# A helical minibinder against a Micrarchaeota Brix domain-containing protein

The starting design is a 78-residue minibinder that sets three helices and a loop against a mostly loop-built surface of its target, a Brix domain-containing protein from unclassified Candidatus Micrarchaeota.

Target sequence, possibly a single domain of the protein: MNLLSPILFMYFTTGKKPDKAALSLVNQLASAVPNSVLRARGRKSIENIASVCRRLAISRACIVHSSGDLYFLEVGLKSHQWLPTKIKVAKVVKAQKKELEFDGEACFEAAGHASNLFASDGCLAGFSDEKAVLNSTENKLTFTYKRKKLLELDVSYEKIKGKA

Starting design: GPITPGERARVAAHREEIIAQLERYLALMPASPILQSLLRYARGEPLSPEELDLIKDQVKIIAAYLARREARERGELQ

This is the structural model for those sequences.
């Protein structure tokens, strides 16, 4: 009997009709976060995405648009809402392909400027021997695992004026 | 599977530490149903079957981590 199942931390997808840059970026983000879900957007509405997140016990989704903007959806038990801040990605500074190298119990922890955007409740990082970490400032996101940079982005933050 | 009595007991033995961590994460994600349900569980409050199903995998991971940590502290693991 398998008493442990993978804990899913974030749901990653794109906007509708994504360009190659958005597809590349969403793959890089999902590869930098252990136990994340990466799904093609297809024809799914935001309500459909929220429903999938609830079934997977995920409370945070990141939607990557072709503009390079990252939008964040908070999913509650019976509701969902956009977080009020988006991230604009100006440049991918570094990316590594590490899709198969997370330990099975690896957790994700977000710290710094983007901590409220990338926060995950799928696993408490204080109760894991191995964790992937996002360290963030006002202009940079740095994803690390076992002291190695998996992904580094030059970014800025904007208040959302409309929905994704 | 469902949360076992052993897993429940281990969470209860580390209640204050677990609550402190949950309160930190809830400050970041106050609407999260998983974190809210985990906090109520750690406090010993009764949860519905749906709420228990929502948190069961996370509880099992926390309990397994604590079991390994306790074993390391006793010198049983490297």

Binder helices 1 and 3 gather around the target's hydrophobic Leu124 and Phe127. The loop after helix 1 and the start of helix 2 surround target Asp121, while arginines late in helix 3 pair with target Glu105 and Asp129.

All structures and outcomes here come from computational prediction, not from measurement. Each mutant is made from, and compared with, the best design so far, called the template.

## Helix 1 and the surroundings of target Asp121

The first mutant is Y25F+R68E. Binder Tyr25 lies against target Leu124 and hydrogen-bonds to the Ala125 backbone, and binder Arg68 forms salt bridges with target Glu105 and Asp129. The mutant is predicted to bind more weakly and is set aside. It cannot be placed reliably on the target. Phenylalanine lacks the hydrogen-bonding hydroxyl and glutamate would face like charges, so either change could be responsible.

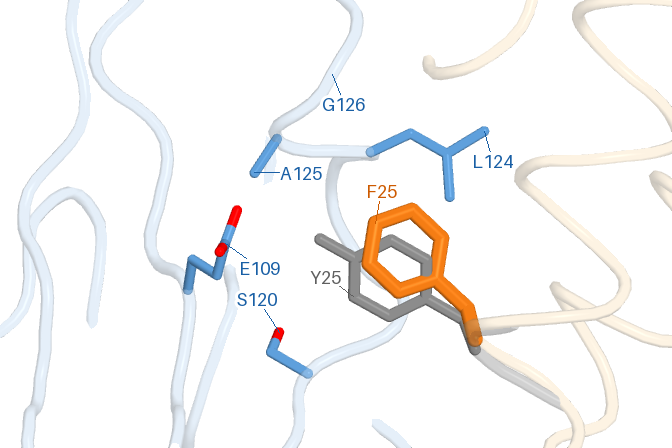
Y25F overlaid on the template's pose, with the old side chain in gray, the new one in orange, and target Leu124 and Ala125 among the residues in blue. Each close-up shows one of several predicted models, with close polar atoms joined by dashes; the description keeps to bonds found in a majority of the models.

A20R+M29N alters binder Ala20, which has no consistent target contact, and Met29, which rests against target Arg60 and Ala119 to Asp121. By the model, this mutant is less likely to bind, and the template stands. Its position is uncertain, but the shorter, polar asparagine probably cannot cover the surface that methionine spans.

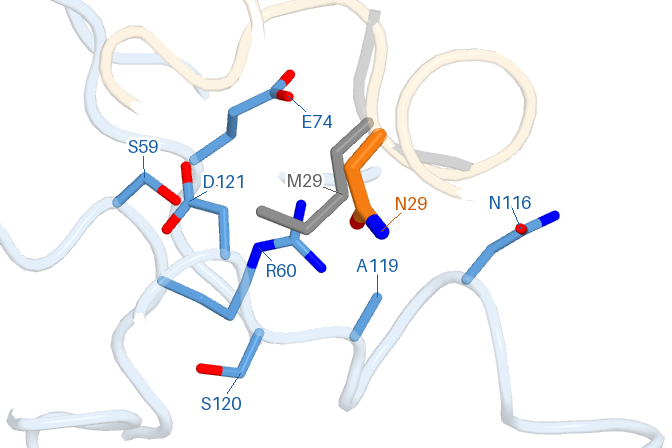
M29N overlaid on the template's pose, near target Arg60, Ala119, Ser120 and Asp121.

E17G+I34R replaces binder Glu17, which touches target Phe127, and binder Ile34, which sits against target Ala57 and Asp121. The pair is predicted to stabilize the complex greatly, and this mutant becomes the template. Arg34 keeps both neighbors, hydrogen-bonds to their backbones and forms a salt bridge with Asp121. Gly17 only grazes Phe127, and binder Asp57 now meets target Ile7. Giving Asp121 a charged partner is the likeliest explanation, although neither change is tested alone.

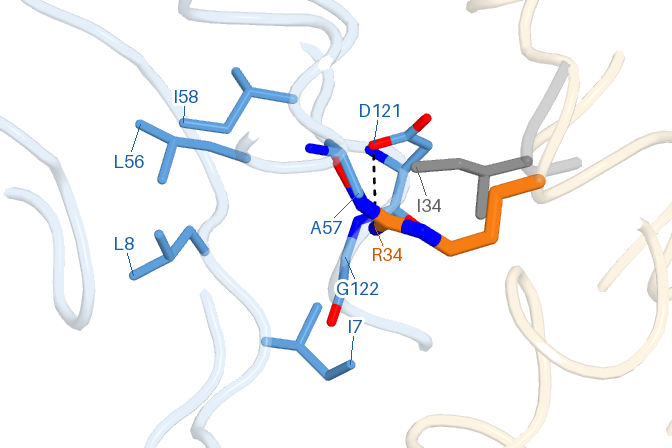
I34R beside target Ala57 and Asp121.

In S32D+L35I, both original residues contact target Asp121, binder Ser32 through a hydrogen bond and Leu35 through packing. Predicted binding is much weaker, so neither change is kept. No dependable arrangement emerges. An aspartate would probably repel Asp121, and the β-branched isoleucine may fit differently from leucine.

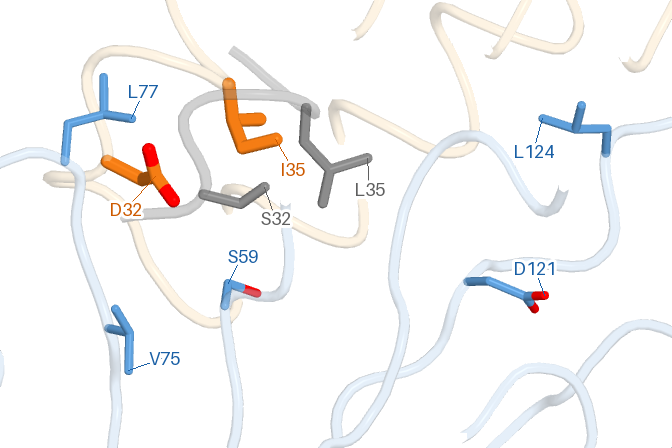
S32D+L35I with target Ser59, Asp121 and Leu124.

## Around target Phe127, Leu124 and Ile7

G17F+L38Y puts aromatic rings in place of binder Gly17, which skims target Phe127, and binder Leu38, which has no lasting contact. The model makes this mutant far less likely to bind, and it is dropped. Phe17 lies against target Gly126 and Phe127, and Tyr38 brushes target Leu124. However, binder Gln21, Arg34 and Asp57 lose their packing against target Phe127, Ala57 and Ile7, respectively. The added bulk may shift the binder, gaining local contact at the expense of the wider interface.

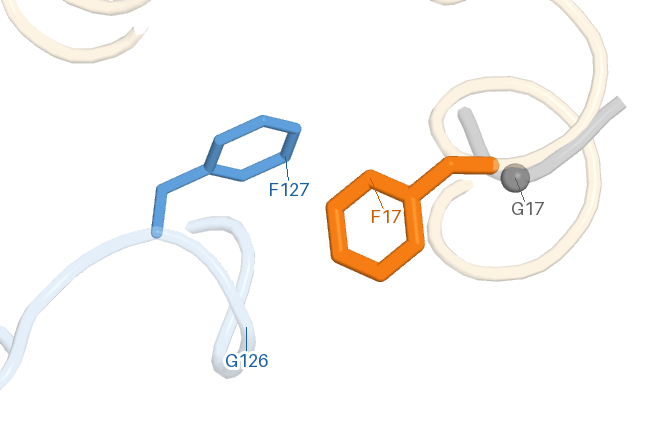
G17F next to target Gly126 and Phe127.

Y25V+D57S+I62Y changes binder Tyr25, which engages target Leu124 and Ala125, along with binder Asp57 and Ile62, which touch target Ile7 and Phe127, respectively. Together they are predicted to destabilize the complex severely, and the template is retained. The new contacts cannot be assigned. Valine cannot supply tyrosine's hydrogen bond, and a ring at position 62 may crowd Phe127.

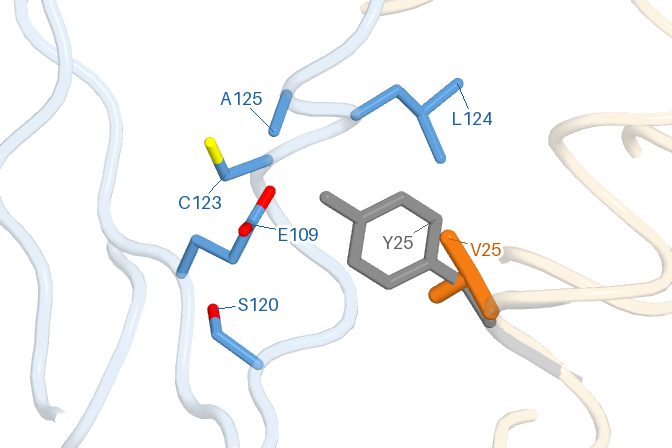
Y25V superimposed on the template's pose, with target Leu124 and Ala125.

M29N+L77A revisits binder Met29, now lying across target Ser59, Arg60 and Ala119 to Asp121, and shortens binder Leu77, which makes no regular contact. This mutant is predicted to bind much more weakly and is not kept. Its placement is unresolved. Both mutants containing M29N pair it with a change away from the contacts, which points to the loss of methionine's packing without proving it.

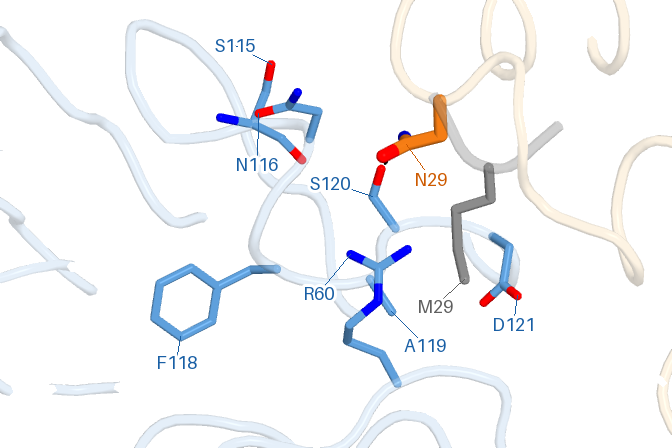
M29N among target Arg60, Asn116, Ala119 and Asp121.

D57I+I61R alters binder Asp57 and Ile61, a turn apart on helix 3 and both in contact with target Ile7. Tighter binding is predicted, and both changes enter the template. Ile57 packs against target Ser5 as well as Ile7, while Arg61 keeps the Ile7 contact. Isoleucine plausibly suits this nonpolar neighbor better than aspartate does, and arginine can still pack through its aliphatic stem. Their separate contributions are unknown.

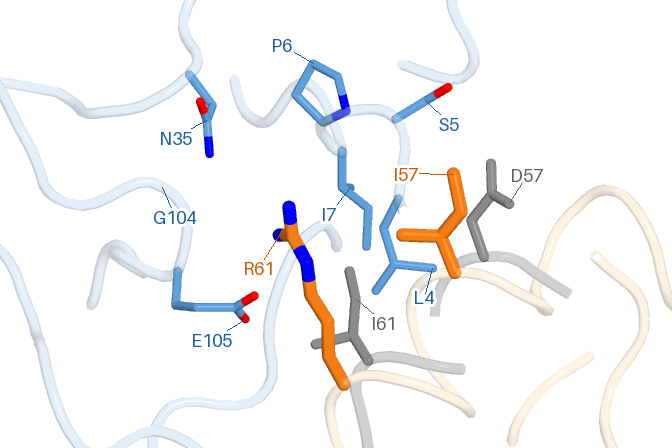
D57I+I61R alongside target Ser5, Pro6 and Ile7.

## The binder loop and its neighboring helices

Y25I+S32R+R34N replaces a set of hydrogen-bonding side chains: binder Tyr25 bonds to target Ala125, binder Ser32 to target Asp121, and binder Arg34 to target Ala57 and Asp121. The changes are predicted to destabilize the complex strongly and are discarded. The model settles on no clear binding mode. Losing the tyrosine hydroxyl and the Arg34 salt bridge probably matters, and arginine may be too large for position 32 despite its complementary charge.

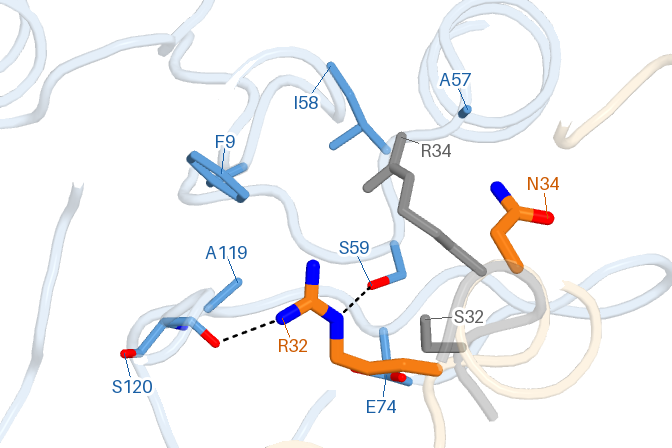
S32R+R34N with target Ala57, Ser59 and Glu74.

In P30E+Q58Y, the residues replaced are binder Pro30, in faint contact with target Glu74, and binder Gln58, which lies against target Ile7 and Cys123. Binding becomes far less likely by the model, leaving the template unchanged. With no trustworthy structure, the reasons are tentative: glutamate could loosen the loop and repel Glu74, while tyrosine may not fit glutamine's space.

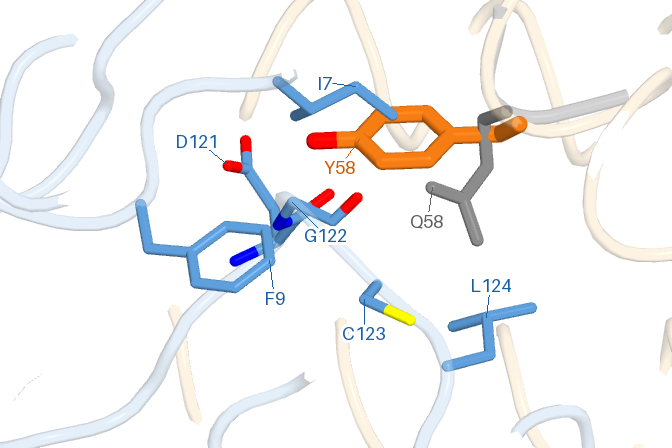
Q58Y overlaid on the template's pose, near target Ile7 and Cys123.

L28E+S32H+R61W changes binder Leu28, which packs against target Asn116 and Ala119 and hydrogen-bonds through its backbone to target Arg60. It also replaces binder Ser32 and Arg61, the partners of target Asp121 and Ile7. Much weaker binding is predicted, and the mutant is rejected. Its contacts remain undefined. Glutamate puts charge where leucine packs, and either new ring may clash. Every replacement tried for Ser32 is larger, consistent with a tight site, though each comes with other changes.

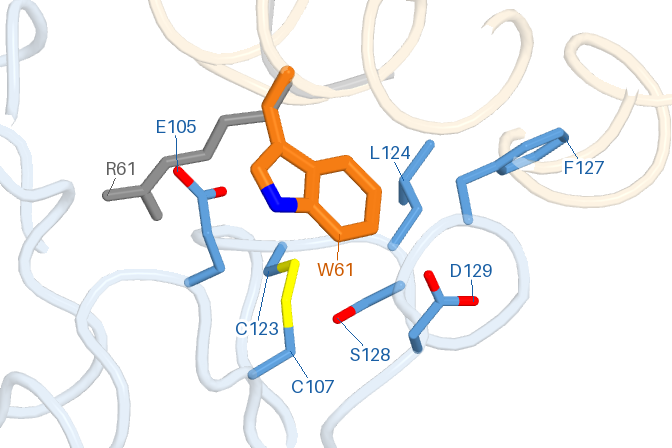
R61W superimposed on the template's pose, with target Glu105, Cys123 and Phe127.

## The target-facing sides of helices 3 and 1

L54F+R72N acts at opposite ends of helix 3, where binder Leu54 just reaches target Ala57 and binder Arg72 forms a salt bridge with target Asp129. The pair is predicted to destabilize the complex markedly and is not carried forward. No reliable complex is obtained. Asparagine cannot maintain the salt bridge, which may explain the result, although the bulk of phenylalanine could also contribute.

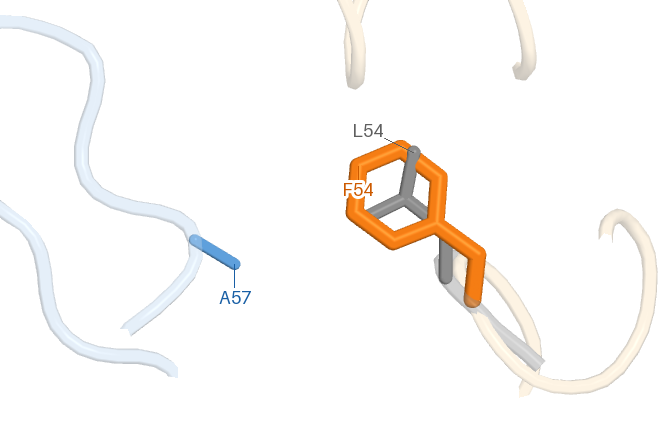
L54F overlaid on the template's pose, beside target Ala57.

Q21I+A31Y+Q58Y alters binder Gln21 at target Phe127, binder Ala31 at target Glu74, and binder Gln58 at target Ile7 and Cys123. The model finds this mutant much less likely to bind, so the template stays. Its docking is uncertain. A second large loss involving Q58Y suggests that tyrosine fits poorly there, but the accompanying changes could account for either result.

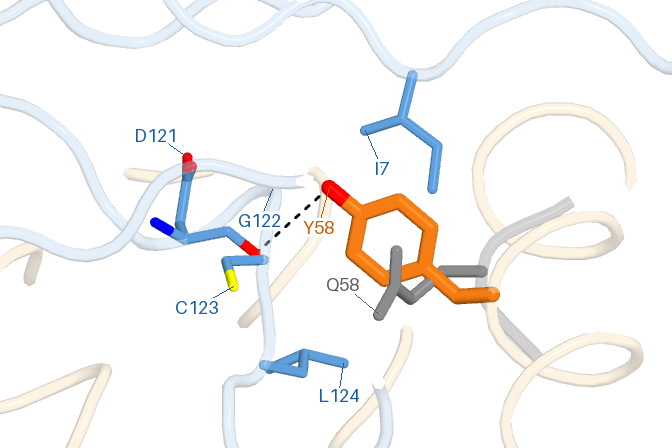
Q58Y with target Ile7, Gly122 and Cys123.

G17E+I18V+L22T restores the starting glutamate at position 17 and shortens nearby side chains. In the template, binder Gly17 hardly reaches target Phe127, binder Ile18 packs against that ring, and binder Leu22 meets target Leu124. The mutant is predicted to bind more tightly and becomes the template. Glu17 and Val18 both pack against Phe127, and Thr22 only grazes Leu124, which binder Leu38 now contacts. Binder Arg34 loses its hydrogen bond to the target Asp121 backbone, and binder Gln58 leaves target Ile7. Smaller side chains may let the helices settle differently, but these mixed shifts do not clearly explain the gain.

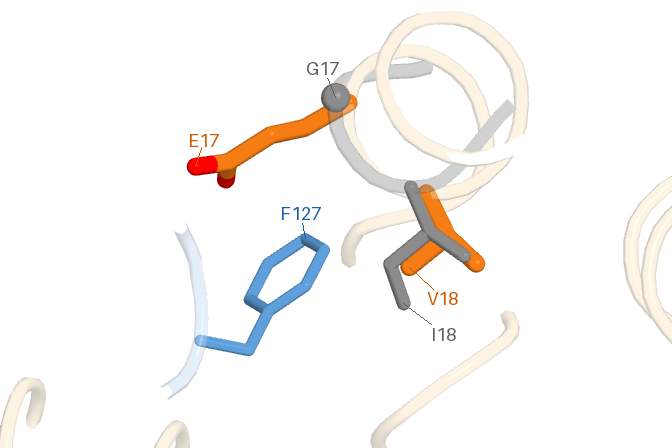
G17E+I18V around target Phe127.

L54I+R68P replaces binder Leu54, in light contact with target Ala57, and binder Arg68, which pairs with target Asp129. The mutant is predicted to bind far more weakly and is set aside. The model cannot position it with confidence. Proline cannot form the salt bridge and probably distorts helix 3, making it a likelier cause than the conservative L54I.

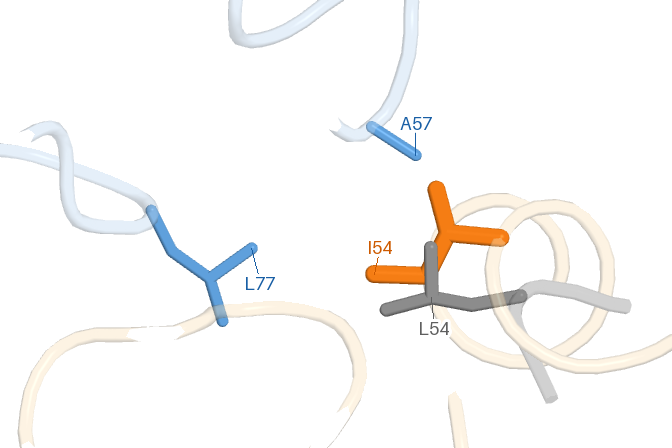
L54I near target Ala57 and Leu77.

## The interface as a whole

The best design overall is the G17E+I18V+L22T mutant. It differs from the start by I18V+L22T+I34R+D57I+I61R and is predicted to bind much more tightly, with a confidently modelled interface.

Final design: GPITPGERARVAAHREEVIAQTERYLALMPASPRLQSLLRYARGEPLSPEELDLIKIQVKRIAAYLARREARERGELQ

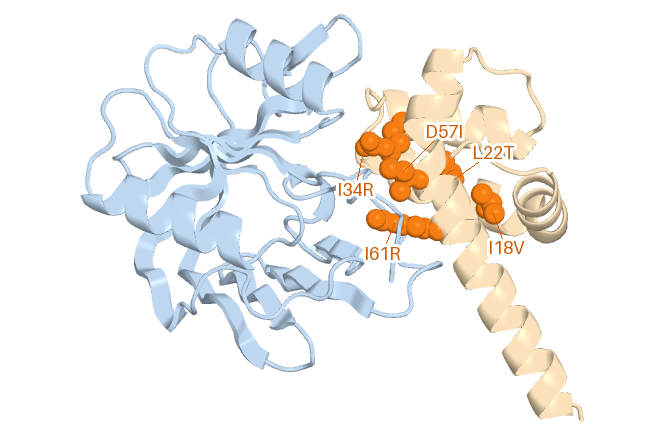
The whole final complex, with the target in pale blue, the binder in pale orange and side chains that differ from the start as orange spheres.

The predictions favor a binder that meets target Asp121 with a small hydrogen-bonding serine at position 32 and an arginine at 34, supported by the nonpolar Met29 and Leu35. Target Phe127 is best enclosed by binder Glu17, Val18, Gln21, Ile62, Tyr65 and Leu66. Binder Tyr25 and Leu38 cover target Leu124, with the tyrosine also bonding to the target backbone. Toward the edges, the favored design places hydrophobic Ile57 against target Ile7, binder Arg68 and Arg72 against target Asp129, and binder Arg24 against target Glu109.

The predictions disfavor acidic residues facing target Asp121 or Asp129, loss of the binder's Tyr25 hydroxyl or its arginines at 68 and 72, a short polar residue at 29, and proline within helix 3. Larger side chains at 32 and new aromatic rings along the interface also fare poorly. Because every mutant combines changes, these preferences are firmer for groups of residues than for any single position.